User: The target is the J domain of diphthamide biosynthesis protein 4 from Gibberella zeae.

Target sequence: THYQVLNITSALLDTQHDSTPLIKRAYHRALLRNHPDKVANSDPSSVFFTVDQITTALNVLSSPSARVAYDAAL

Starting minibinder: SPLSLPLLQRILMDLALQLPPEVFRAAVDDIFEQYARENAGNPAEPEAGNPEFIERQKAEMRRRGRELRRAAAQ

Backbone model:
């Protein structure tokens, strides 16, 4: 899920008056965490996400209307 | 393991071509602030606690990002 990609929960986002700063910080952390240079030094069985997947998660979770549609489809 | 300065710089330079310029600049700022927080008091990263050093690194990464984008546009 997009939540797994950014390593955040819907409950956490729901605590925020404006979730955008929290999601942007999660996006930057995910870019670092999933970079090939960090992945190369990690357990090969670990699941890692691409820049495209991380960017999609940001765009969906940052948009209230997109997030509502996404959560409804889960 | 803690994020080292050389790894951080390498990751950011790779991202400079993958992200829009304004997104890259925001990532540089946030990621260096995270680096400073995570390495506060860490003797392996002694400059992480120096605000002037952190600001110089942000500026350097923004400059290298512009140079890299300019070279890629040739």
């Amino acid at each position: 899920t997009h939540y797994q990609v950014l390593n955040i929960t819907s409950a956490l986002l729901d605590t925020q008056h404006d979730s955008t700063p929290l999601i942007k910080r999660a996006y930057h952390r995910a870019l670092l965490r999933n970079h090939p240079d960090k992945v190369a030094n990690s357990d090969p069985s670990s699941v890692f996400f691409t820049v495209d997947q991380i960017t999609t998660a940001l765009n969906v979770l940052s948009s209230p209307s997109a997030r509502v549609a996404y959560d409804a489809a889960l | 393991s803690p994020l080292s300065l050389p790894l951080l710089q390498r990751i950011l330079m790779d991202l400079a071509l993958q992200l829009p310029p304004e997104v890259f600049r925001a990532a540089v700022d946030d990621i260096f602030e995270q680096y400073a927080r995570e390495n506060a008091g860490n003797p392996a990263e002694p400059e992480a606690g120096n605000p002037e050093f952190i600001e110089r690194q942000k500026a350097e990464m923004r400059r290298r990002g512009r140079e890299l984008r300019r070279a890629a546009a040739q």

Model: All structures and outcomes discussed here are a model's predictions, plausible but untested by experiment.

User: What do Arg10→Phe and Asp30→Phe do to the binder?

Model: Together they rank worse than the starting design, which remains the reference. They replace charged side chains in helices 1 and 2 with aromatic rings. Neither design is placed reliably on the target, so contacts cannot explain the result.

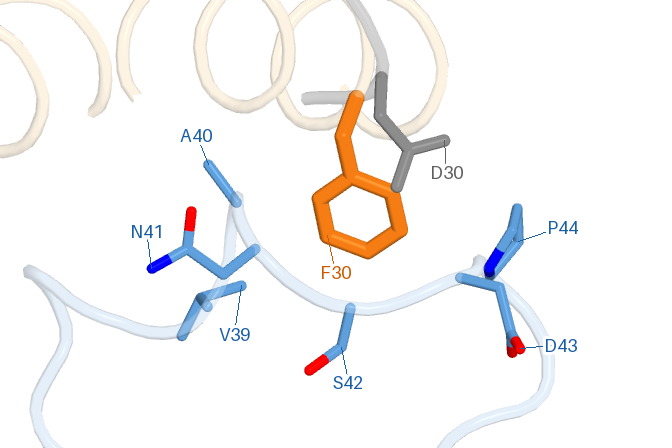
Asp30→Phe, with the old binder laid onto the new pose, shows the old side chain in gray, the new in orange and target residues Val39 to Pro44 in blue. The close-ups each come from a single predicted structure, whose polar contacts are dashed; the discussion ignores those that don't recur across predictions.

User: What about Asp14→Thr?

Model: This design scores below the reference and is dropped. Helix 1 trades a negative charge for a small, neutral, branched side chain, but the binding mode is too uncertain to say why that matters.

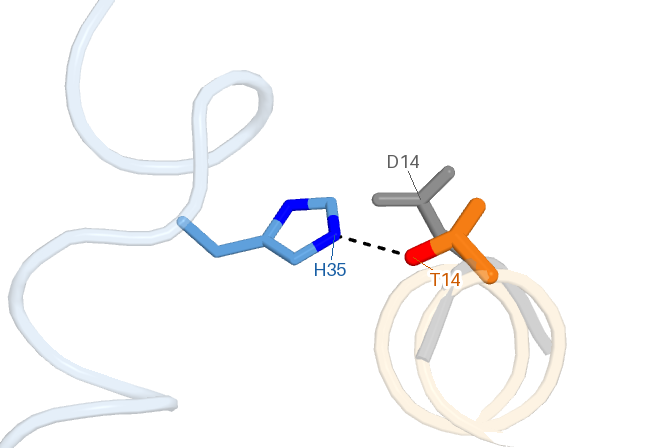
Asp14→Thr is shown with target His35.

User: How does Ile31→Phe fare?

Model: It ranks better and becomes the reference. The binder previously had no dependable placement, and now Phe31 in helix 2 rests against target His28 and Leu32. The broader ring probably covers this patch better than isoleucine, helping the binder settle.

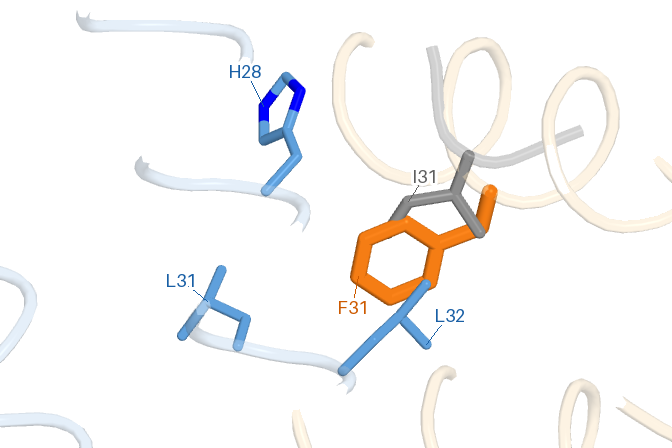
Ile31→Phe is shown with target His28, Leu31 and Leu32.

User: And Arg37→Glu, further along that helix?

Model: The change is predicted to stabilize the complex and is kept. Arg37 had no consistent partner, whereas Glu37 forms a salt bridge with target Arg25, so reversing the charge seems to suit this basic surface. Binder Asp14 also no longer sits close to the like charge of target Asp37, which may help.

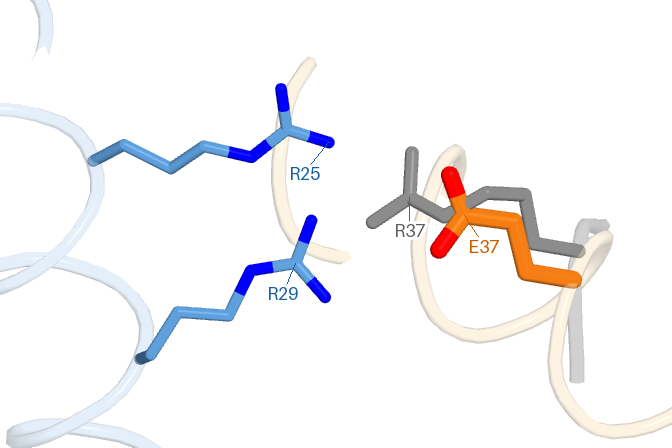
Arg37→Glu appears with target Arg25 and Arg29.

User: What happens with Leu7→Tyr and Asp30→Asn?

Model: This step ranks far worse, and the reference stands. Binder Leu7 lay against target Asp37, and binder Asp30 against target His28, but now the binder's placement becomes uncertain. Tyrosine may be too bulky, or the aspartate's charge may matter; the two effects cannot be separated.

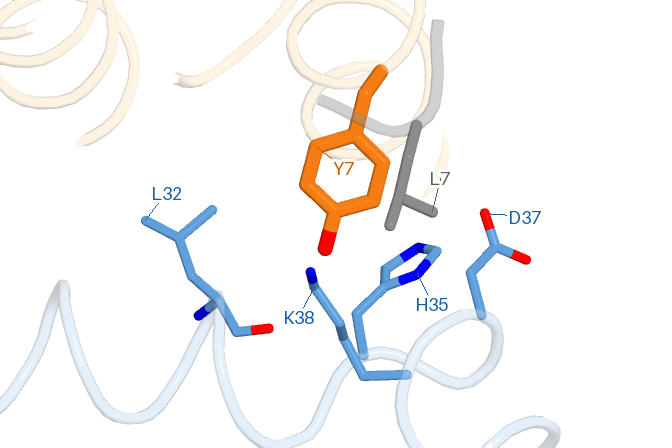
Leu7→Tyr is shown with target Leu32, His35, Asp37 and Lys38.

User: How about Ile11→Tyr with Phe31→Trp?

Model: The result is expected to be a much weaker binder, so neither is kept. Ile11 touched target Leu32 and His35, while Phe31 met target His28, Leu31 and Leu32. With both enlarged, no clear binding mode remains. That suggests limited room at one or both positions.

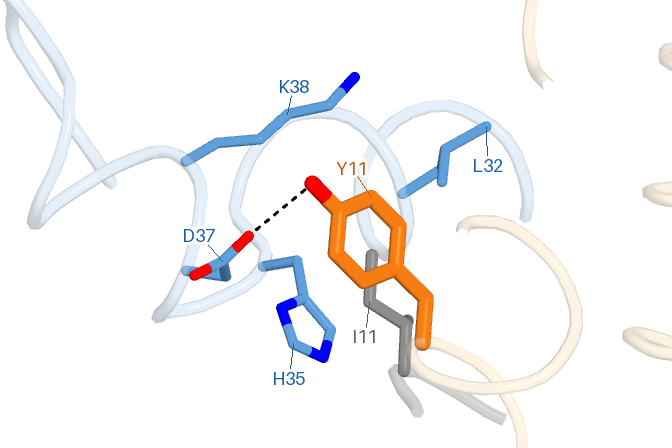
Ile11→Tyr appears with target Leu32, His35, Asp37 and Lys38.

User: What does Ala59→Glu do?

Model: It ranks about level with the reference and is not adopted. Neither alanine nor glutamate at this helix 3 position holds a contact with the target, which probably explains why the added charge matters little.

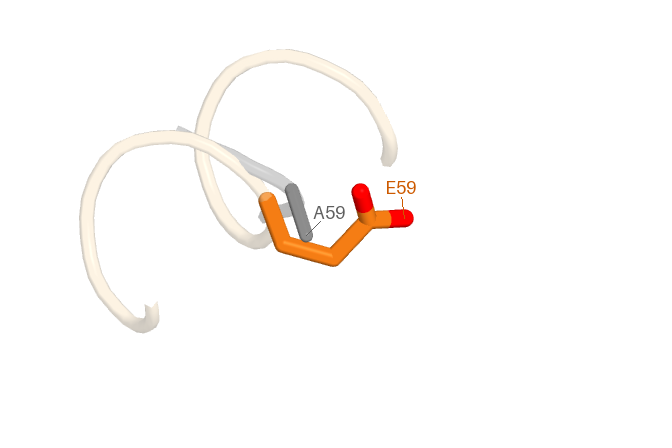
Ala59→Glu is shown with no target residue near enough to draw.

User: And Arg25→Asp together with Ala26→Asp?

Model: The pair scores above the reference, and both carry forward. In helix 2, Ala26 only grazed target His28, while Asp26 lies against target Lys24 and forms a salt bridge with it. Binder position 25 has no lasting contact before or after. Binder Leu15 also gains contact with target His35. The salt bridge is a plausible cause, though neither change is tested alone.

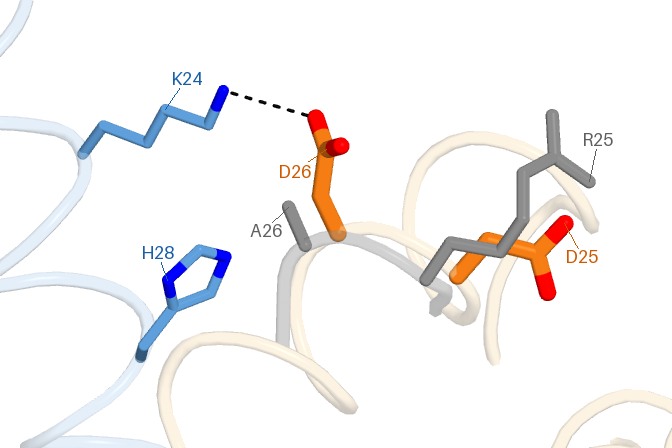
Ala26→Asp and Arg25→Asp are shown with target Lys24 and His28.

User: What comes of Ala40→Glu?

Model: The ranking is essentially unchanged, so the reference keeps alanine. This loop position engages no target residue consistently in either form, leaving the new acid without a partner.

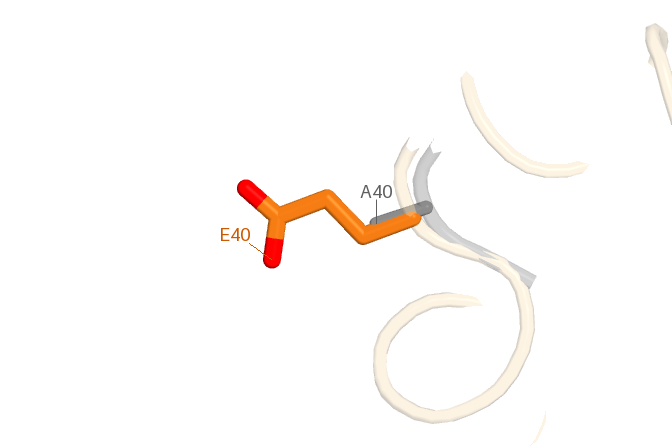
Ala40→Glu appears with no target residue in drawing range.

User: What about Glu52→Ala and Gly65→Ala?

Model: They score about the same as the reference and are left out. Both lie in helix 3, without regular target contacts before or after. Alanine generally favors a helix more than glycine does, but no benefit shows here. The contact between binder Leu15 and target His35 disappears at no evident net cost.

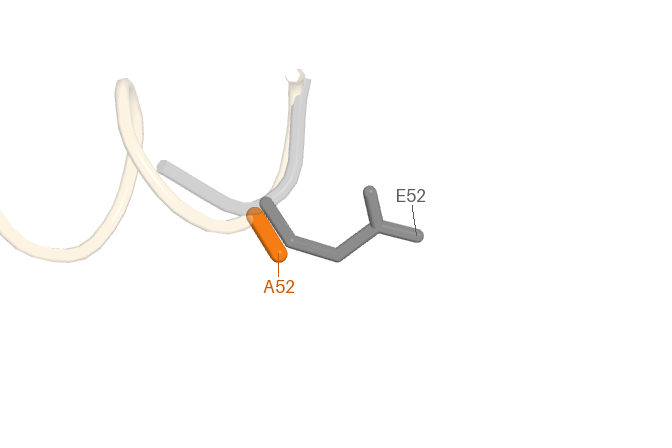
Glu52→Ala is shown without target residues, none being close enough.

User: How does Ser4→Thr compare?

Model: It ranks much like the reference, which stays. Threonine adds a methyl group in the binder's opening loop, where neither residue keeps in contact with the target.

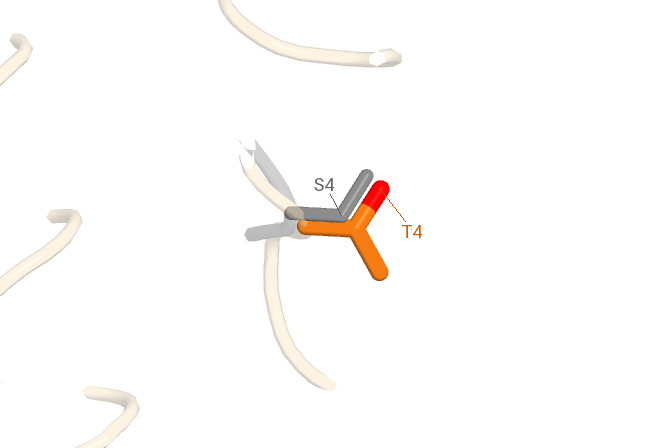
Ser4→Thr is shown with no target residue near enough to include.

User: What is the effect of Gln18→His plus Pro21→Glu?

Model: They are predicted to destabilize the complex and are discarded. Position 18 in helix 1 only brushes target Val51 either way, and position 21 in helix 2 has no firm partner. Elsewhere, binder Asp14 comes close to the like charge of target Asp37, and binder Leu15 loses target His35. The cost may therefore come from a shift of helix 1.

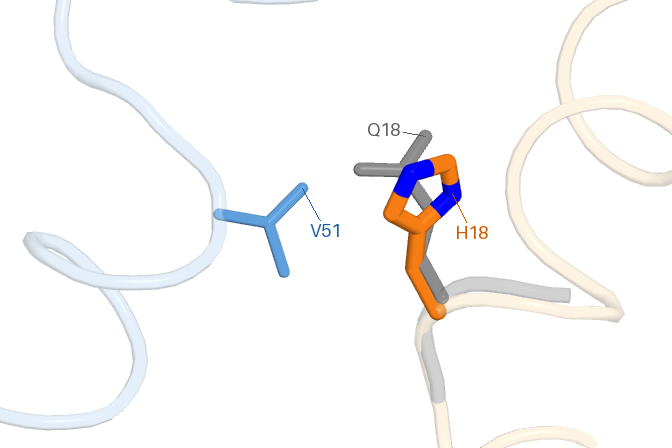
Gln18→His is shown with target Val51.

User: And Gln18→Arg alone?

Model: This scores roughly even with the reference and is not retained. The glancing contact with target Val51 goes, as does the packing of binder Arg10 against target Asp37. Glutamine itself therefore seems dispensable here.

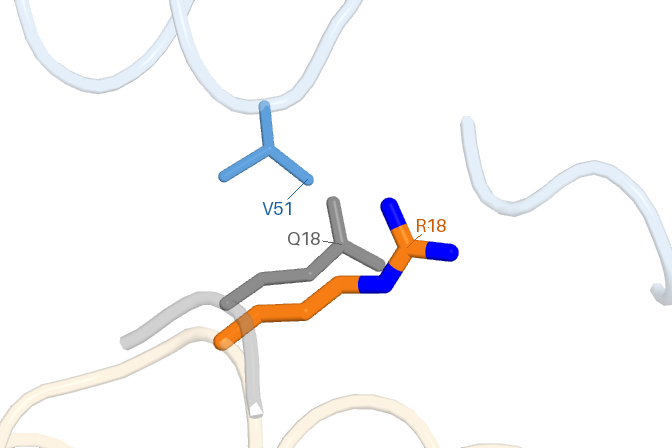
Gln18→Arg appears with target Val51.

User: What happens with Ile11→Gln and Asp30→Trp?

Model: The design falls far below the reference and is set aside. Gln11 still touches target His35 but lacks isoleucine's contact with target Leu32. Trp30 lies against target His28 and Arg29, without the hydrogen bond Asp30 made to His28. Binder Leu15, Phe31 and Gln34 also lose target His35, His28 and Leu32, respectively. A polar group in a hydrophobic patch, a bulky ring replacing a hydrogen bond, or both could loosen the interface this way.

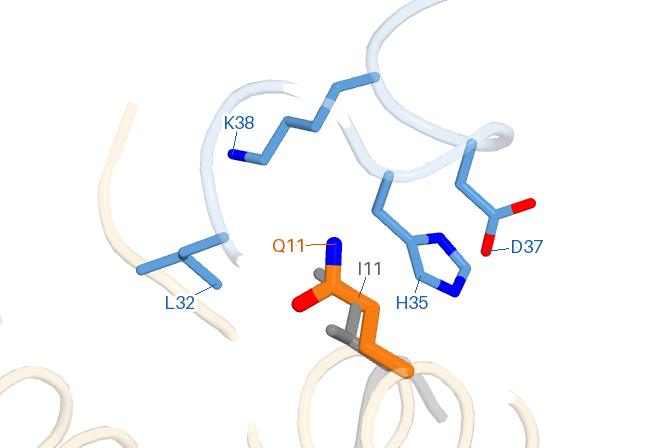
Ile11→Gln is shown with target Leu32, His35, Asp37 and Lys38.

User: How do Gly49→Gln and Ala72→Arg fare?

Model: This design is expected to be a stronger binder and becomes the reference. Neither position 49, in a loop, nor position 72, in helix 3, holds a target contact before or after. Elsewhere, binder Leu3 gains contact with target Lys38, while binder Arg10 stops packing against target Asp37. The contacts do not clearly explain the gain, which may be indirect.

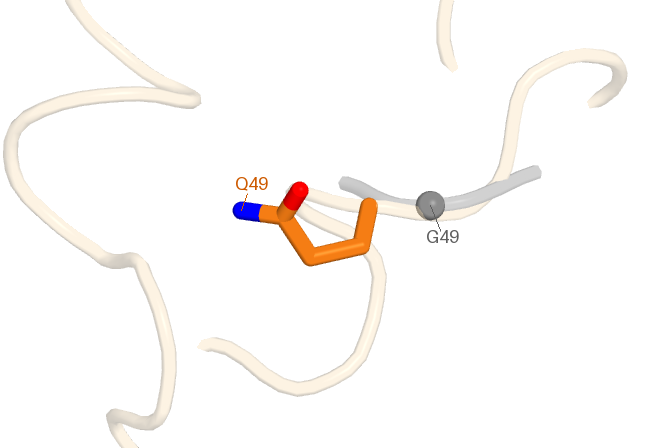
Gly49→Gln appears with no target residue close enough to draw.

User: What about Ser4→Thr combined with Glu47→Leu?

Model: The step ranks about the same, leaving the reference in place. Both are loop positions with no persistent target partner in either design. Binder Leu19 loses its contact with target Leu31, with little apparent consequence.

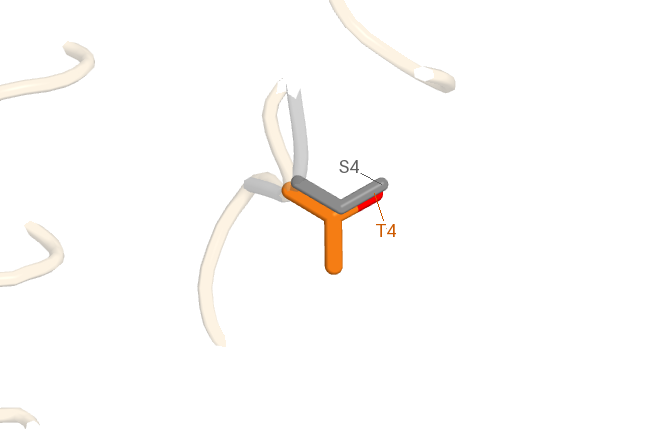
Ser4→Thr is shown with no target residue within drawing distance.

User: And Asp14→Tyr?

Model: A weaker binder is expected, so aspartate stays. Asp14 both touches target His35 and hydrogen bonds to it; Tyr14 touches target His35 and Pro36 but lacks that bond. Binder Leu15 switches from target His35 to Leu31, binder Leu7 loses target Asp37, and the salt bridge from binder Glu38 to target Lys38 breaks. Since threonine also ranked worse here, albeit in an uncertain complex, aspartate's hydrogen bonding may matter beyond its small size.

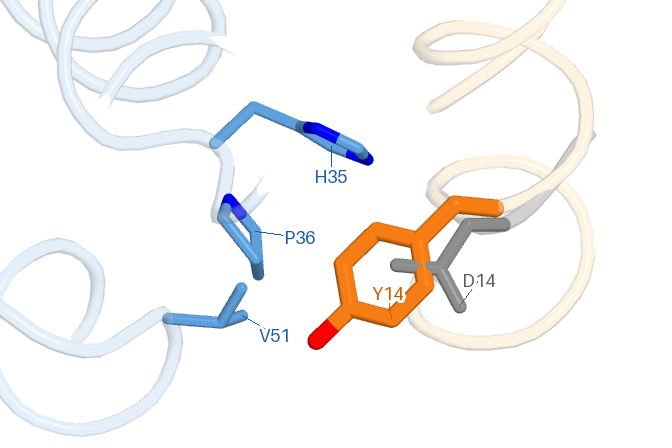
Asp14→Tyr is shown with target His35, Pro36 and Val51.

User: Which design is best overall?

Model: It carries Arg25→Asp, Ala26→Asp, Ile31→Phe, Arg37→Glu, Gly49→Gln and Ala72→Arg. It ranks far better than the start, and its interface is predicted with confidence.

Final sequence: SPLSLPLLQRILMDLALQLPPEVFDDAVDDFFEQYAEENAGNPAEPEAQNPEFIERQKAEMRRRGRELRRARAQ

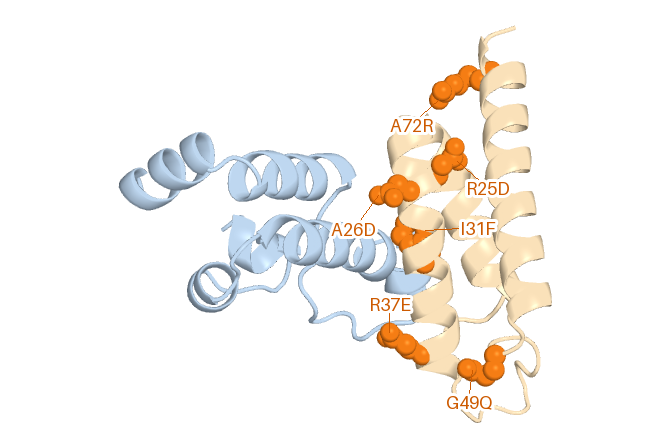
The whole final complex shows the target in pale blue, the binder in pale orange and side chains that differ from the start as orange spheres.

User: What does this target want from a binder?

Model: The predictions favor a hydrophobic center of well-fitted side chains. Binder Phe31 covers target His28, Leu31 and Leu32, and binder Ile11 meets target Leu32, His35 and Lys38. Around them, binder Leu3, Leu7, Leu15 and Leu19 line the target between Leu31 and Lys38, while binder Val23, Ala27 and Gln34 touch target Tyr27, His28 and Leu32, respectively.

They also favor short acidic side chains facing the histidines, with binder Asp14 hydrogen bonding to target His35 and binder Asp30 to target His28. Opposite charges complete the interface: binder Asp26 pairs with target Lys24, binder Glu38 with target Lys38, and binder Arg10 with target Asp37. Glutamate is preferred to arginine at binder position 37, although its salt bridge to target Arg25 is not among the final contacts.

The predictions argue against replacing binder Asp14, and against combinations that replace Asp30, enlarge Leu7, Ile11 or Phe31, or make position 11 polar, though those paired changes leave individual blame uncertain. Changes away from the interface mostly make little predicted difference, with the pair at positions 49 and 72 an unexplained exception.